The target here is a bacterial protein containing a DUF1425 domain, and the binder is a small helical protein of 87 residues. Nothing was tested at the bench: the structures and every effect on binding described below are a model's predictions.

Target: MKSVTVAFFALLLIFGCADKMSVKVVDNSIEGDIKVLSVNERIQEGGDLKEIQLHGENQTDAYIKLRYRVEWKDKDGFSVESLQSSWRELPVYKNADFNIRLIAPSPKAVKYMIFINK

Starting binder: DDEREIYRRILRLMRDILLEELERGGDEFDQYKTFSIFRRKLRPKRDELGLSDDMFYYFLDFFQVLLEQFGSYNPEDIIDFLDRLIQ

This is the structural model for those sequences.
């Protein structure tokens, strides 16, 4: 049984520990209504700004007007001021997927947390 | 003032880019292409206008948020907003 346990733990490390998701659902009423499918990051060649894309899906049979904002942070976890910290709306049709693409406000903004509610 | 005129010139650049993308037509507005065009055109103005790093990145950040509204909102409302700021 130890061999199976080690293999299972190693599998969890591959799937569960890559790139901690920095998404927080703030409103319990939206929990279960949306699903975050992926969060991808890059720095474009020739650029110095991080770009992130959150891909999600409206899990319901109803139209949802999402609200979202992002807090950008430096390498030490300190907030980086950005206009992106204000709530913005994203309408999503029933059962549709959606994308939130964000570009860092400055090169020092390398960490982030995305907040989503209704 | 000189600072306000610099702000107006950059806001006018934003508006002109948006108007050009609208005039090109096509079926879909591409906010990421539009942002890239602005960044490319603003970069040489950095030296020309004496923009600090803080000002340069502020305008990029501002335009990104503006383009989000443009893609999710009536484009004329965003252009009208810029026109009010330019005045």
């Amino acid at each position: 049984m130890k061999s199976v346990t080690v293999a299972f733990f190693a599998l969890l490390l591959i799937f569960g520990c890559a790139d901690k998701m920095s998404v927080k659902v703030v409103d319990n009423s939206i929990e279960g209504d949306i699903k975050v499918l992926s969060v991808n990051e890059r720095i474009q060649e020739g650029g110095d700004l991080k770009e992130i894309q959150l891909h999600g899906e409206n899990q319901t049979d109803a139209y949802i007007k999402l609200r979202y904002r992002v807090e950008w942070k430096d390498k030490d976890g300190f907030s980086v001021e950005s206009l992106q910290s204000s709530w913005r709306e994203l309408p999503v049709y029933k059962n549709a997927d959606f994308n939130i693409r964000l570009i860092a406000p400055s090169p020092k903004a390398v960490k982030y947390m995305i907040f989503i509610n209704k | 003032d000189d600072e306000r005129e610099i702000y107006r010139r950059i806001l006018r650049l934003m508006r002109d880019i948006l108007l050009e993308e609208l005039e090109r037509g096509g079926d879909e507005f591409d906010q990421y292409k539009t942002f890239s065009i602005f960044r490319r055109k603003l970069r040489p103005k950095r030296d020309e206008l004496g923009l600090s790093d803080d000002m340069f990145y502020y305008f990029l950040d501002f335009f990104q948020v503006l383009l989000e509204q443009f893609g999710s909102y009536n484009p004329e409302d965003i252009i009208d907003f810029l026109d009010r700021l330019i005045q």

In the starting model, the binder lay on the target with helices 2 and 3, while helix 1 stayed away from the interface. On helix 2, Y32 and F35 rested on the target's strand residues R101 and I103, and R39 hydrogen-bonded to the target's Q44. Helix 3 did more. Its Y57 reached the target's loops at D48, L49, S106 and P107. D61 hydrogen-bonded to the target's S82, Q84 and the backbone of L83, with F62 and V65 against L83 itself. Further along, Q64 met I103, and E68 met Y68 and R88. Each candidate below changed the best design so far, called the parent.

## Candidate 1: E68S

E68, on helix 3, formed a salt bridge with the target's R88 and a hydrogen bond to its Y68. The mutation put a short, uncharged serine there. Once the E68S variant was adopted, the binder was predicted to bind the target more tightly, so it became the parent. S68 only grazed Y68, R88 and E89, so the contacts don't explain the gain. Perhaps burying glutamate's charge had cost more than the salt bridge repaid.

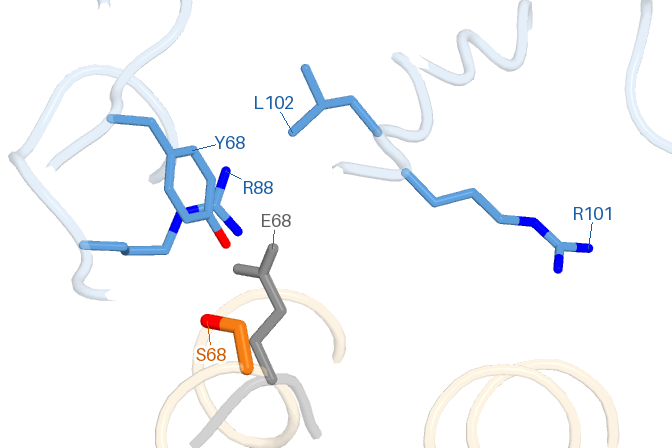
E68S on the binder, with the old side chain in gray, the new one in orange and the target's Y68, R88, R101 and L102 in blue. Only one of the repeated predictions is pictured each time, with dashes for its possible hydrogen bonds; the description keeps to bonds found in a majority of the models.

## Candidate 2: L60I and Q69Y

Both positions are on helix 3, at the fringe of the interface: L60 brushed the target's L49, and Q69 its R88. One mutation reshaped a greasy side chain, and the other brought in a large aromatic ring. Together, L60I and Q69Y in the binder were expected to lower affinity for the target, and the parent stayed. The new side chains made the same light contacts as the old. Y57, however, lost its hydrogen bond to the target's D48 and its contact with L49, which may account for the drop.

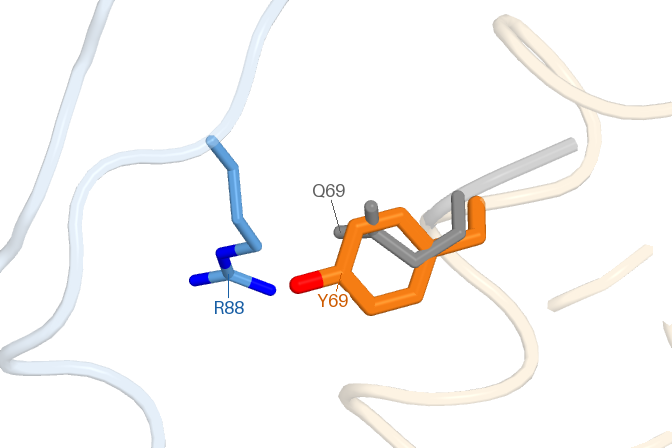
Q69Y on the binder, beside the target's R88.

## Candidate 3: F35I and Y57I

F35 on helix 2 sat against the target's I103. Y57 on helix 3 hydrogen-bonded to D48 and lay over L49, S106 and P107. Both aromatic residues became isoleucine. The paired aromatic-to-isoleucine change, F35I with Y57I, was predicted to weaken binding to the target severely, and it was not kept. The model no longer settled on a trustworthy placement for the binder, so no new contacts can be read. Losing two aromatic rings and tyrosine's hydroxyl probably removed too much of what held it in place, though the pair can't be split.

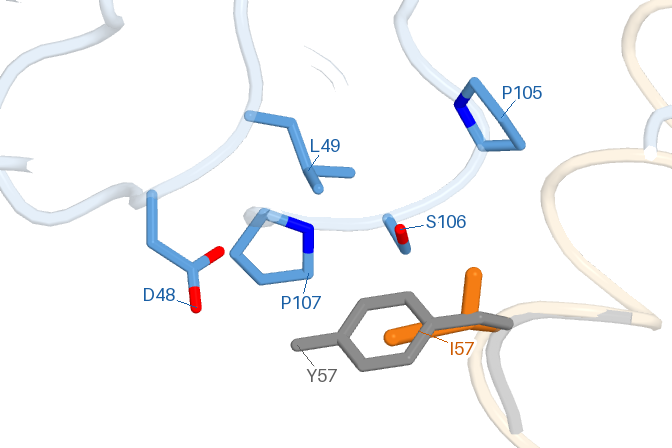
Y57I on the binder, near the target's D48, L49, P105, S106 and P107.

## Candidate 4: S72D

S72, near the end of helix 3, hydrogen-bonded to the target's E89. Aspartate is a little larger and carries a negative charge. Relative to the parent, the affinity of the S72D binder for the target was predicted to be neither raised nor lowered, so the serine stayed. D72 sat close to E89, which is also negative. That pairing looks unfavorable, yet the model showed no clear penalty.

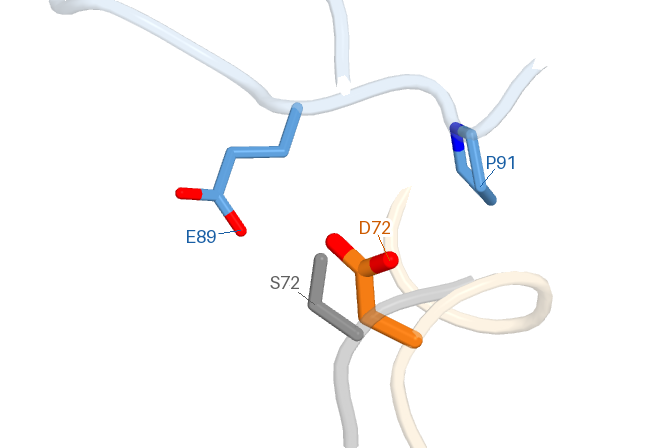
S72D on the binder, facing the target's E89 and P91.

## Candidate 5: Y32F and S72Y

Y32 on helix 2 rested on the target's R101, and S72 on helix 3 hydrogen-bonded to E89. The first mutation removed a hydroxyl; the second swapped a small side chain for a large aromatic one. All told, the Y32F and S72Y variant was predicted to bind the target more strongly, and it became the parent. The binder shifted on the target. F32 now touched E51, R101 and I103, while Y72 covered L90 and hydrogen-bonded to the backbone of N99. Greater nonpolar contact may have helped, but the two mutations came together and neither can claim the gain.

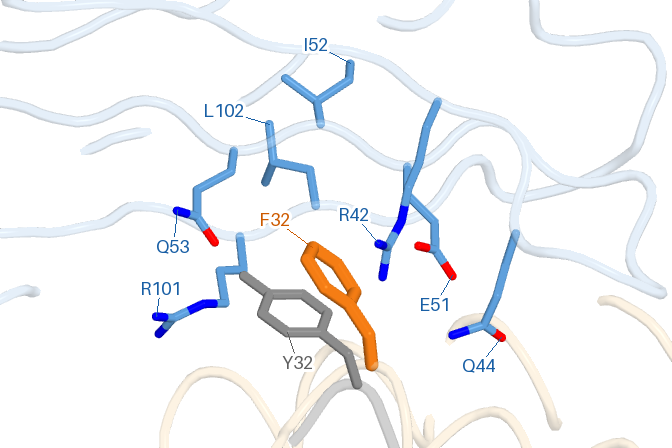
Y32F on the binder, among the target's R42, Q44, E51, I52, Q53, R101 and L102.

## Candidate 6: V65Q and Y73F

V65 on helix 3 lay against the target's L83, and Y73, in the loop after that helix, against P91. The mutations made position 65 polar and took the hydroxyl from position 73. Once the V65Q and Y73F variant was modelled, the binder was predicted to hold the target far more loosely, and the parent stayed. Q65 kept L83 and gained a hydrogen bond to R88, but F73 lost its hold on the target. A polar side chain against a leucine may also have cost something; the pair leaves the blame undivided.

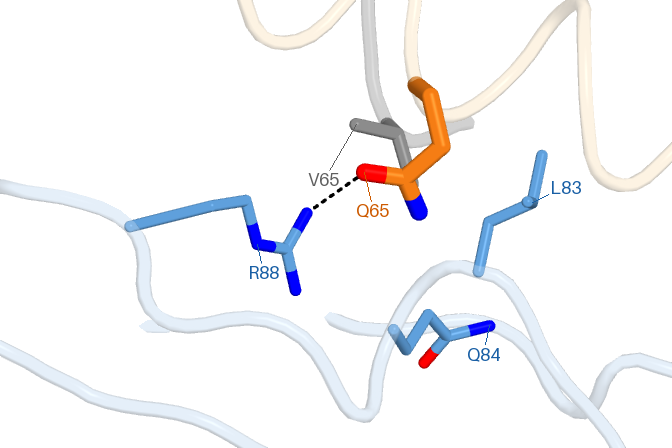
V65Q on the binder, by the target's L83, Q84 and R88.

## Candidate 7: S36A and F62V

S36 on helix 2 hydrogen-bonded to the target's Q44, and F62 on helix 3 rested on L83. Alanine can't make that side-chain hydrogen bond, and valine is smaller than phenylalanine. S36A and F62V in the binder were expected to leave affinity for the target about intact, so neither was carried forward. A36 just grazed Q44, while V62 still met L83. A smaller nonpolar side chain seems able to serve that leucine.

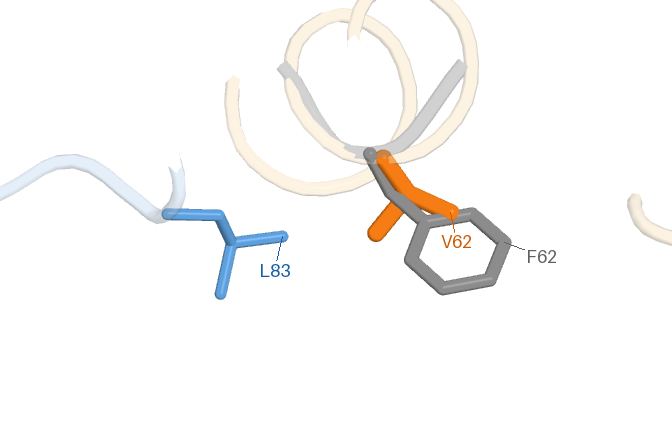
F62V on the binder, against the target's L83.

## Candidate 8: R39H and Y57R

In the parent, R39 on helix 2 formed a salt bridge with the target's D48 and lay along L49. Y57 on helix 3 covered S106 and P107. Histidine is smaller than arginine, and arginine at 57 replaced a ring with a long, charged chain. The helix 2 and helix 3 pair, R39H with Y57R, was predicted to weaken binding to the target, and the parent stayed. H39 kept L49 and hydrogen-bonded to Q44, but R57 held on to S106 alone. Losing the ring's contact with P107 is a plausible cause, as is losing the salt bridge.

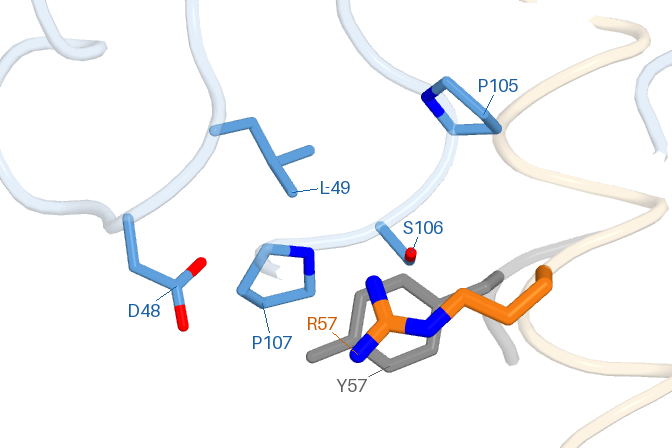
Y57R on the binder, near the target's D48, L49, P105, S106 and P107.

## Candidate 9: F35H and P44A

F35 on helix 2 touched the target's L49 and I103, while P44, at the far end of that helix, touched nothing on the target. Histidine kept a ring at 35 but made it polar. Relative to the parent, the affinity of the F35H and P44A binder for the target was predicted to be raised, and it became the parent. H35 stayed on I103 and hydrogen-bonded to Q44, a polar match that may have helped. R39 also turned from D48 to Q44 and the backbone of G46. P44A can't be ruled out as a contributor.

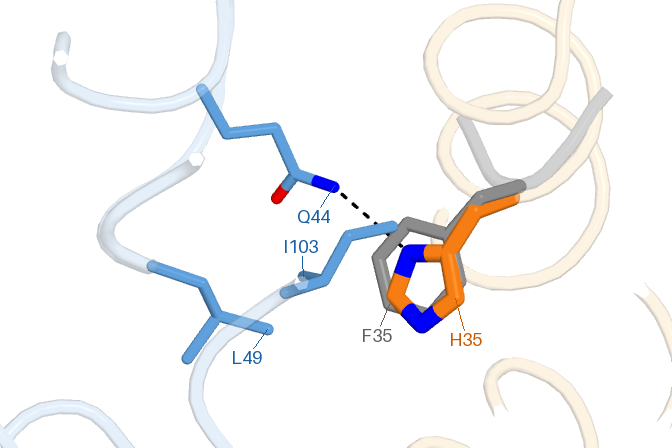
F35H on the binder, with the target's Q44, L49 and I103.

## Candidate 10: D1S and Q31P

D1, at the binder's very start, was clear of the target. Q31, on helix 2, lay against the target's R101. All told, the D1S and Q31P variant was predicted to bind the target about as well as the parent, which was kept. P31 still met R101, so the contact there did not depend on glutamine's polar group.

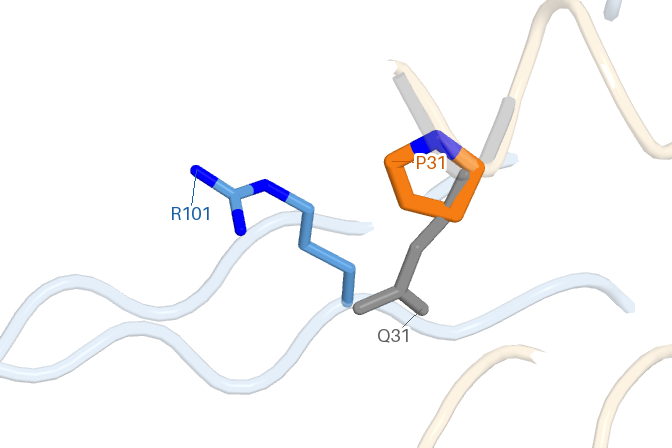
Q31P on the binder, over the target's R101.

## Candidate 11: D2E and R39L

D2 on helix 1 made no contact with the target. R39 on helix 2 hydrogen-bonded to Q44 and to the backbone of G46; leucine can do neither. Even with D2E and R39L in place, the binder was predicted to hold the target much as before, and the parent stayed. L39 only skimmed Q44, G46 and L49. The binder's R43 picked up a hydrogen bond to the backbone of G46, which may have made up for part of the loss.

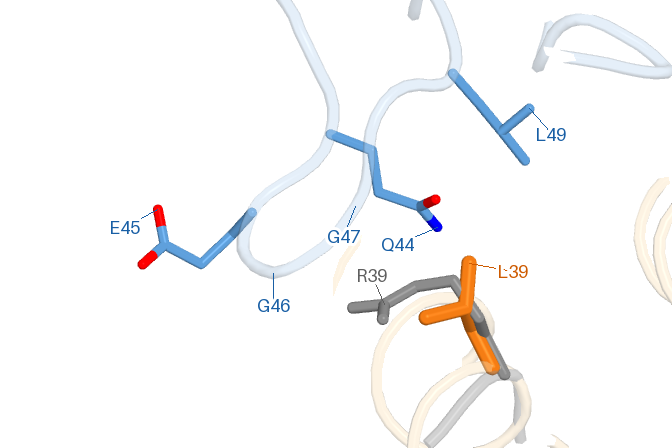
R39L on the binder, above the target's Q44, E45, G46, G47 and L49.

## Candidate 12: S36A and Q64S

S36 on helix 2 now only skimmed the target's Q44 and E45. Q64 on helix 3 hydrogen-bonded to R88 and to the backbone of R101, and lay against I103. S36A and Q64S in the binder were expected to leave affinity for the target about the same, so the parent stayed. S64 kept only I103. The lost hydrogen bonds brought no clear penalty, perhaps because small, polar serine still suits this spot.

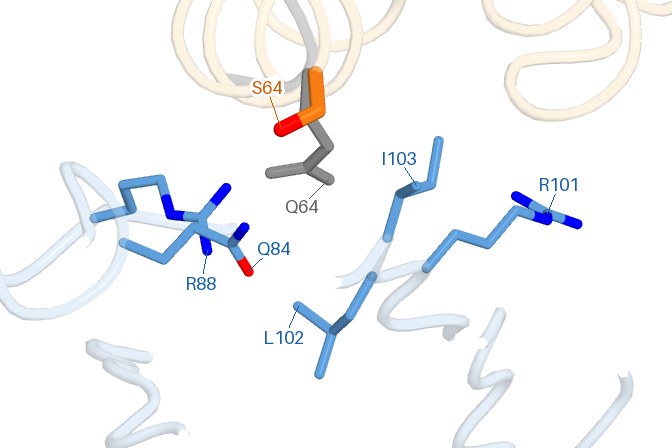
Q64S on the binder, near the target's Q84, R88, R101, L102 and I103.

## Candidate 13: I37V and Y72D

I37 on helix 2 was away from the target. Y72 on helix 3 covered L90 and hydrogen-bonded to the backbone of N99. The double change, I37V with Y72D, was predicted to leave binding to the target about as it was, and it was not adopted. D72 still reached L90 but lost N99. The tyrosine's contacts therefore look helpful at most, not essential.

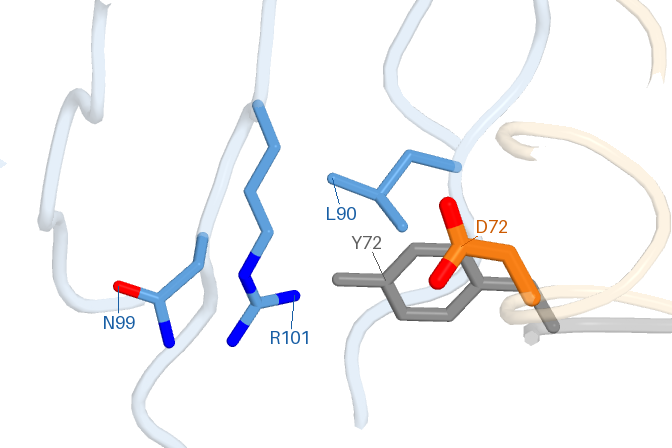
Y72D on the binder, by the target's L90, N99 and R101.

## Candidate 14: S36A

This time S36A was made alone, removing a hydroxyl that lightly touched the target's Q44 and E45. Relative to the parent, the affinity of this binder for the target was predicted to be neither clearly raised nor lowered, and the serine stayed. A36 still grazed Q44. With so little contact at stake, a small effect is unsurprising.

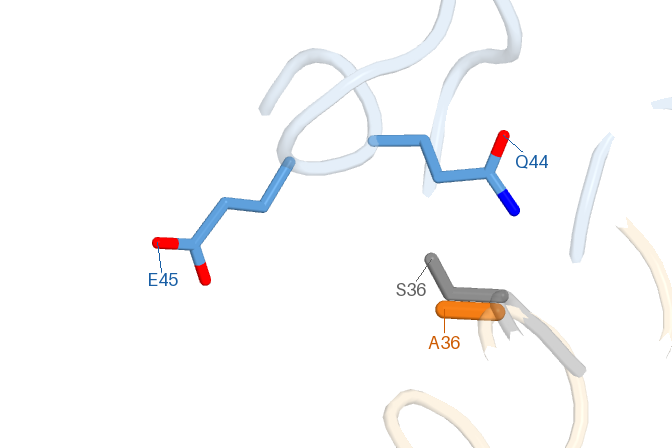
S36A on the binder, beside the target's Q44 and E45.

## Candidate 15: I10V and R39L

I10 on helix 1 faced away from the target, and R39 again gave up its hydrogen bonds to Q44 and the backbone of G46. All told, the I10V and R39L variant was predicted to bind the target about equally well, so the parent was kept. L39 made only light contact, while S36 and R43 gained hydrogen bonds to the backbones of E45 and G46. Those neighbors may have covered for the arginine.

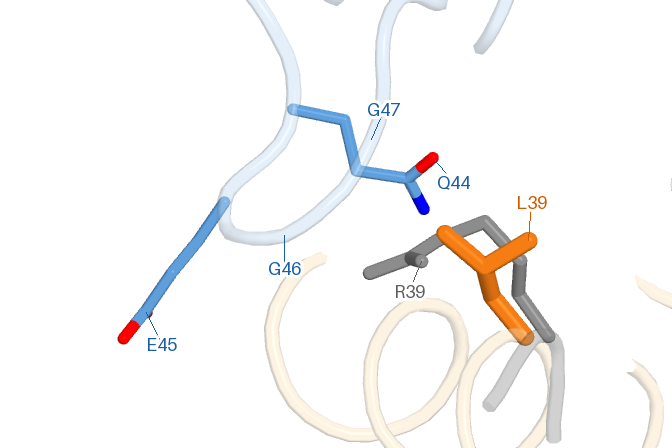
R39L on the binder, by the target's Q44, E45, G46 and G47.

## Candidate 16: H35Y and Q64L

H35 on helix 2 hydrogen-bonded to Q44 and met I103. Q64 on helix 3 hydrogen-bonded to R88 and to the backbone of R101. Tyrosine is bulkier than histidine, and leucine can't hydrogen-bond through its side chain. With H35Y and Q64L adopted, the binder was predicted to hold the target far more loosely, and the parent stayed. Y35 kept I103 but lost Q44, and L64 touched only Q84 and I103. Lost polar contacts probably mattered, though the pair hides how much each did.

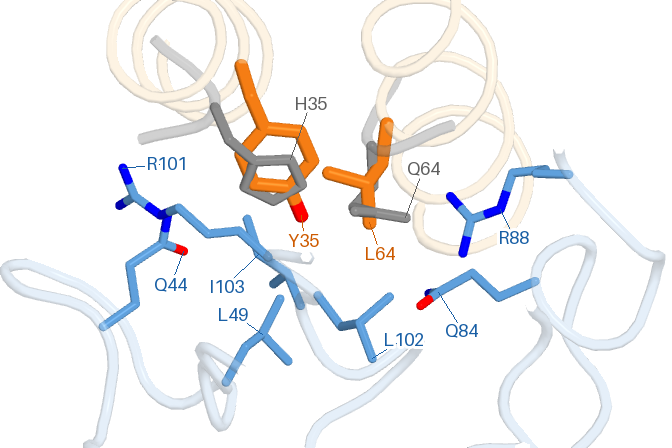
H35Y and Q64L on the binder, among the target's Q44, L49, Q84, R88, R101, L102 and I103.

## Candidate 17: Q64F

Q64F, made alone, put a large aromatic ring in place of the glutamine that hydrogen-bonded to R88 and the backbone of R101. Q64F in the binder was expected to lower affinity for the target, and the parent stayed. F64 spread over Q84, R101, L102 and I103, yet both hydrogen bonds were gone, as were Q31's contact with R101 and Y72's bond to N99. More greasy contact evidently did not repay those losses in the model.

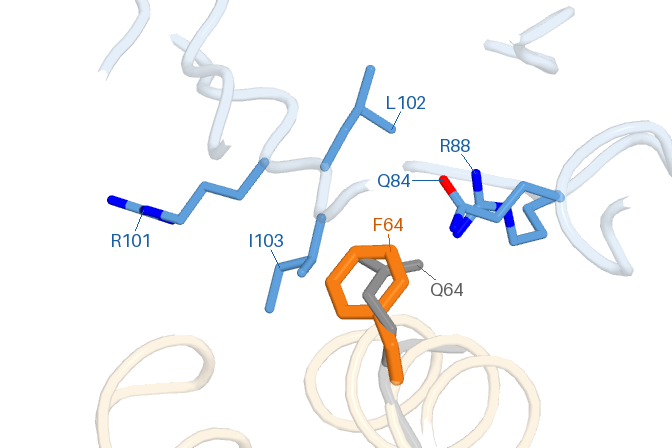
Q64F on the binder, against the target's Q84, R88, R101, L102 and I103.

## The best design

The best design was the parent left by candidate 9, carrying E68S, Y32F, S72Y, F35H and P44A. It was predicted to bind far more strongly than the starting design, with a confidently modelled interface.

Final binder: DDEREIYRRILRLMRDILLEELERGGDEFDQFKTHSIFRRKLRAKRDELGLSDDMFYYFLDFFQVLLSQFGYYNPEDIIDFLDRLIQ

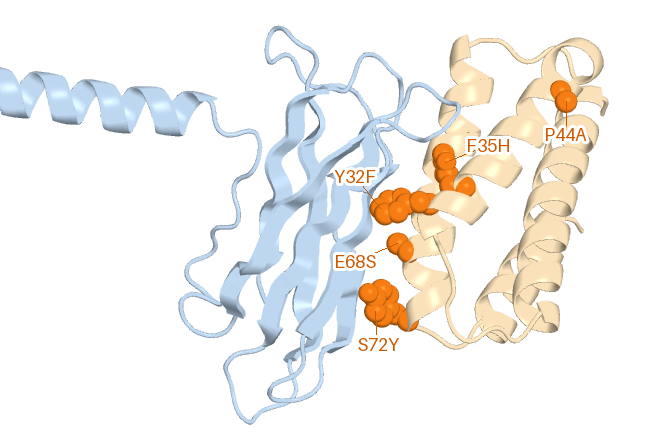
The whole final complex, with the target in pale blue, the binder in pale orange and the side chains that differ from the start as orange spheres.

## What this target wants from a binder

The predictions favor a two-helix grip. On helix 2, position 32 suits an aromatic residue over the target's E51, R101 and I103. Position 35 seems to suit histidine, which can serve both Q44 and I103, although every test there was paired with another mutation. Positions 36 and 39 look tolerant: alanine at 36 changed little, and so did leucine at 39.

On helix 3, the predictions favor keeping tyrosine at 57, by the target's S106 and P107; isoleucine and arginine both came with losses, each in a pair. D61 was never varied, but its hydrogen bonds around S82, L83 and Q84 persisted in the final model. Nonpolar side chains at 62 and 65 suit L83, and valine may do at 62. Position 64 favors a polar residue, glutamine or perhaps serine, over phenylalanine and probably leucine. At 68, small serine was favored over glutamate, despite the salt bridge it gave up. Position 72 accepts tyrosine, but its benefit is unproven.

What to avoid, on these predictions, is trading polar contacts near R88 and R101 for greasy bulk, or stripping the aromatic ring from position 57.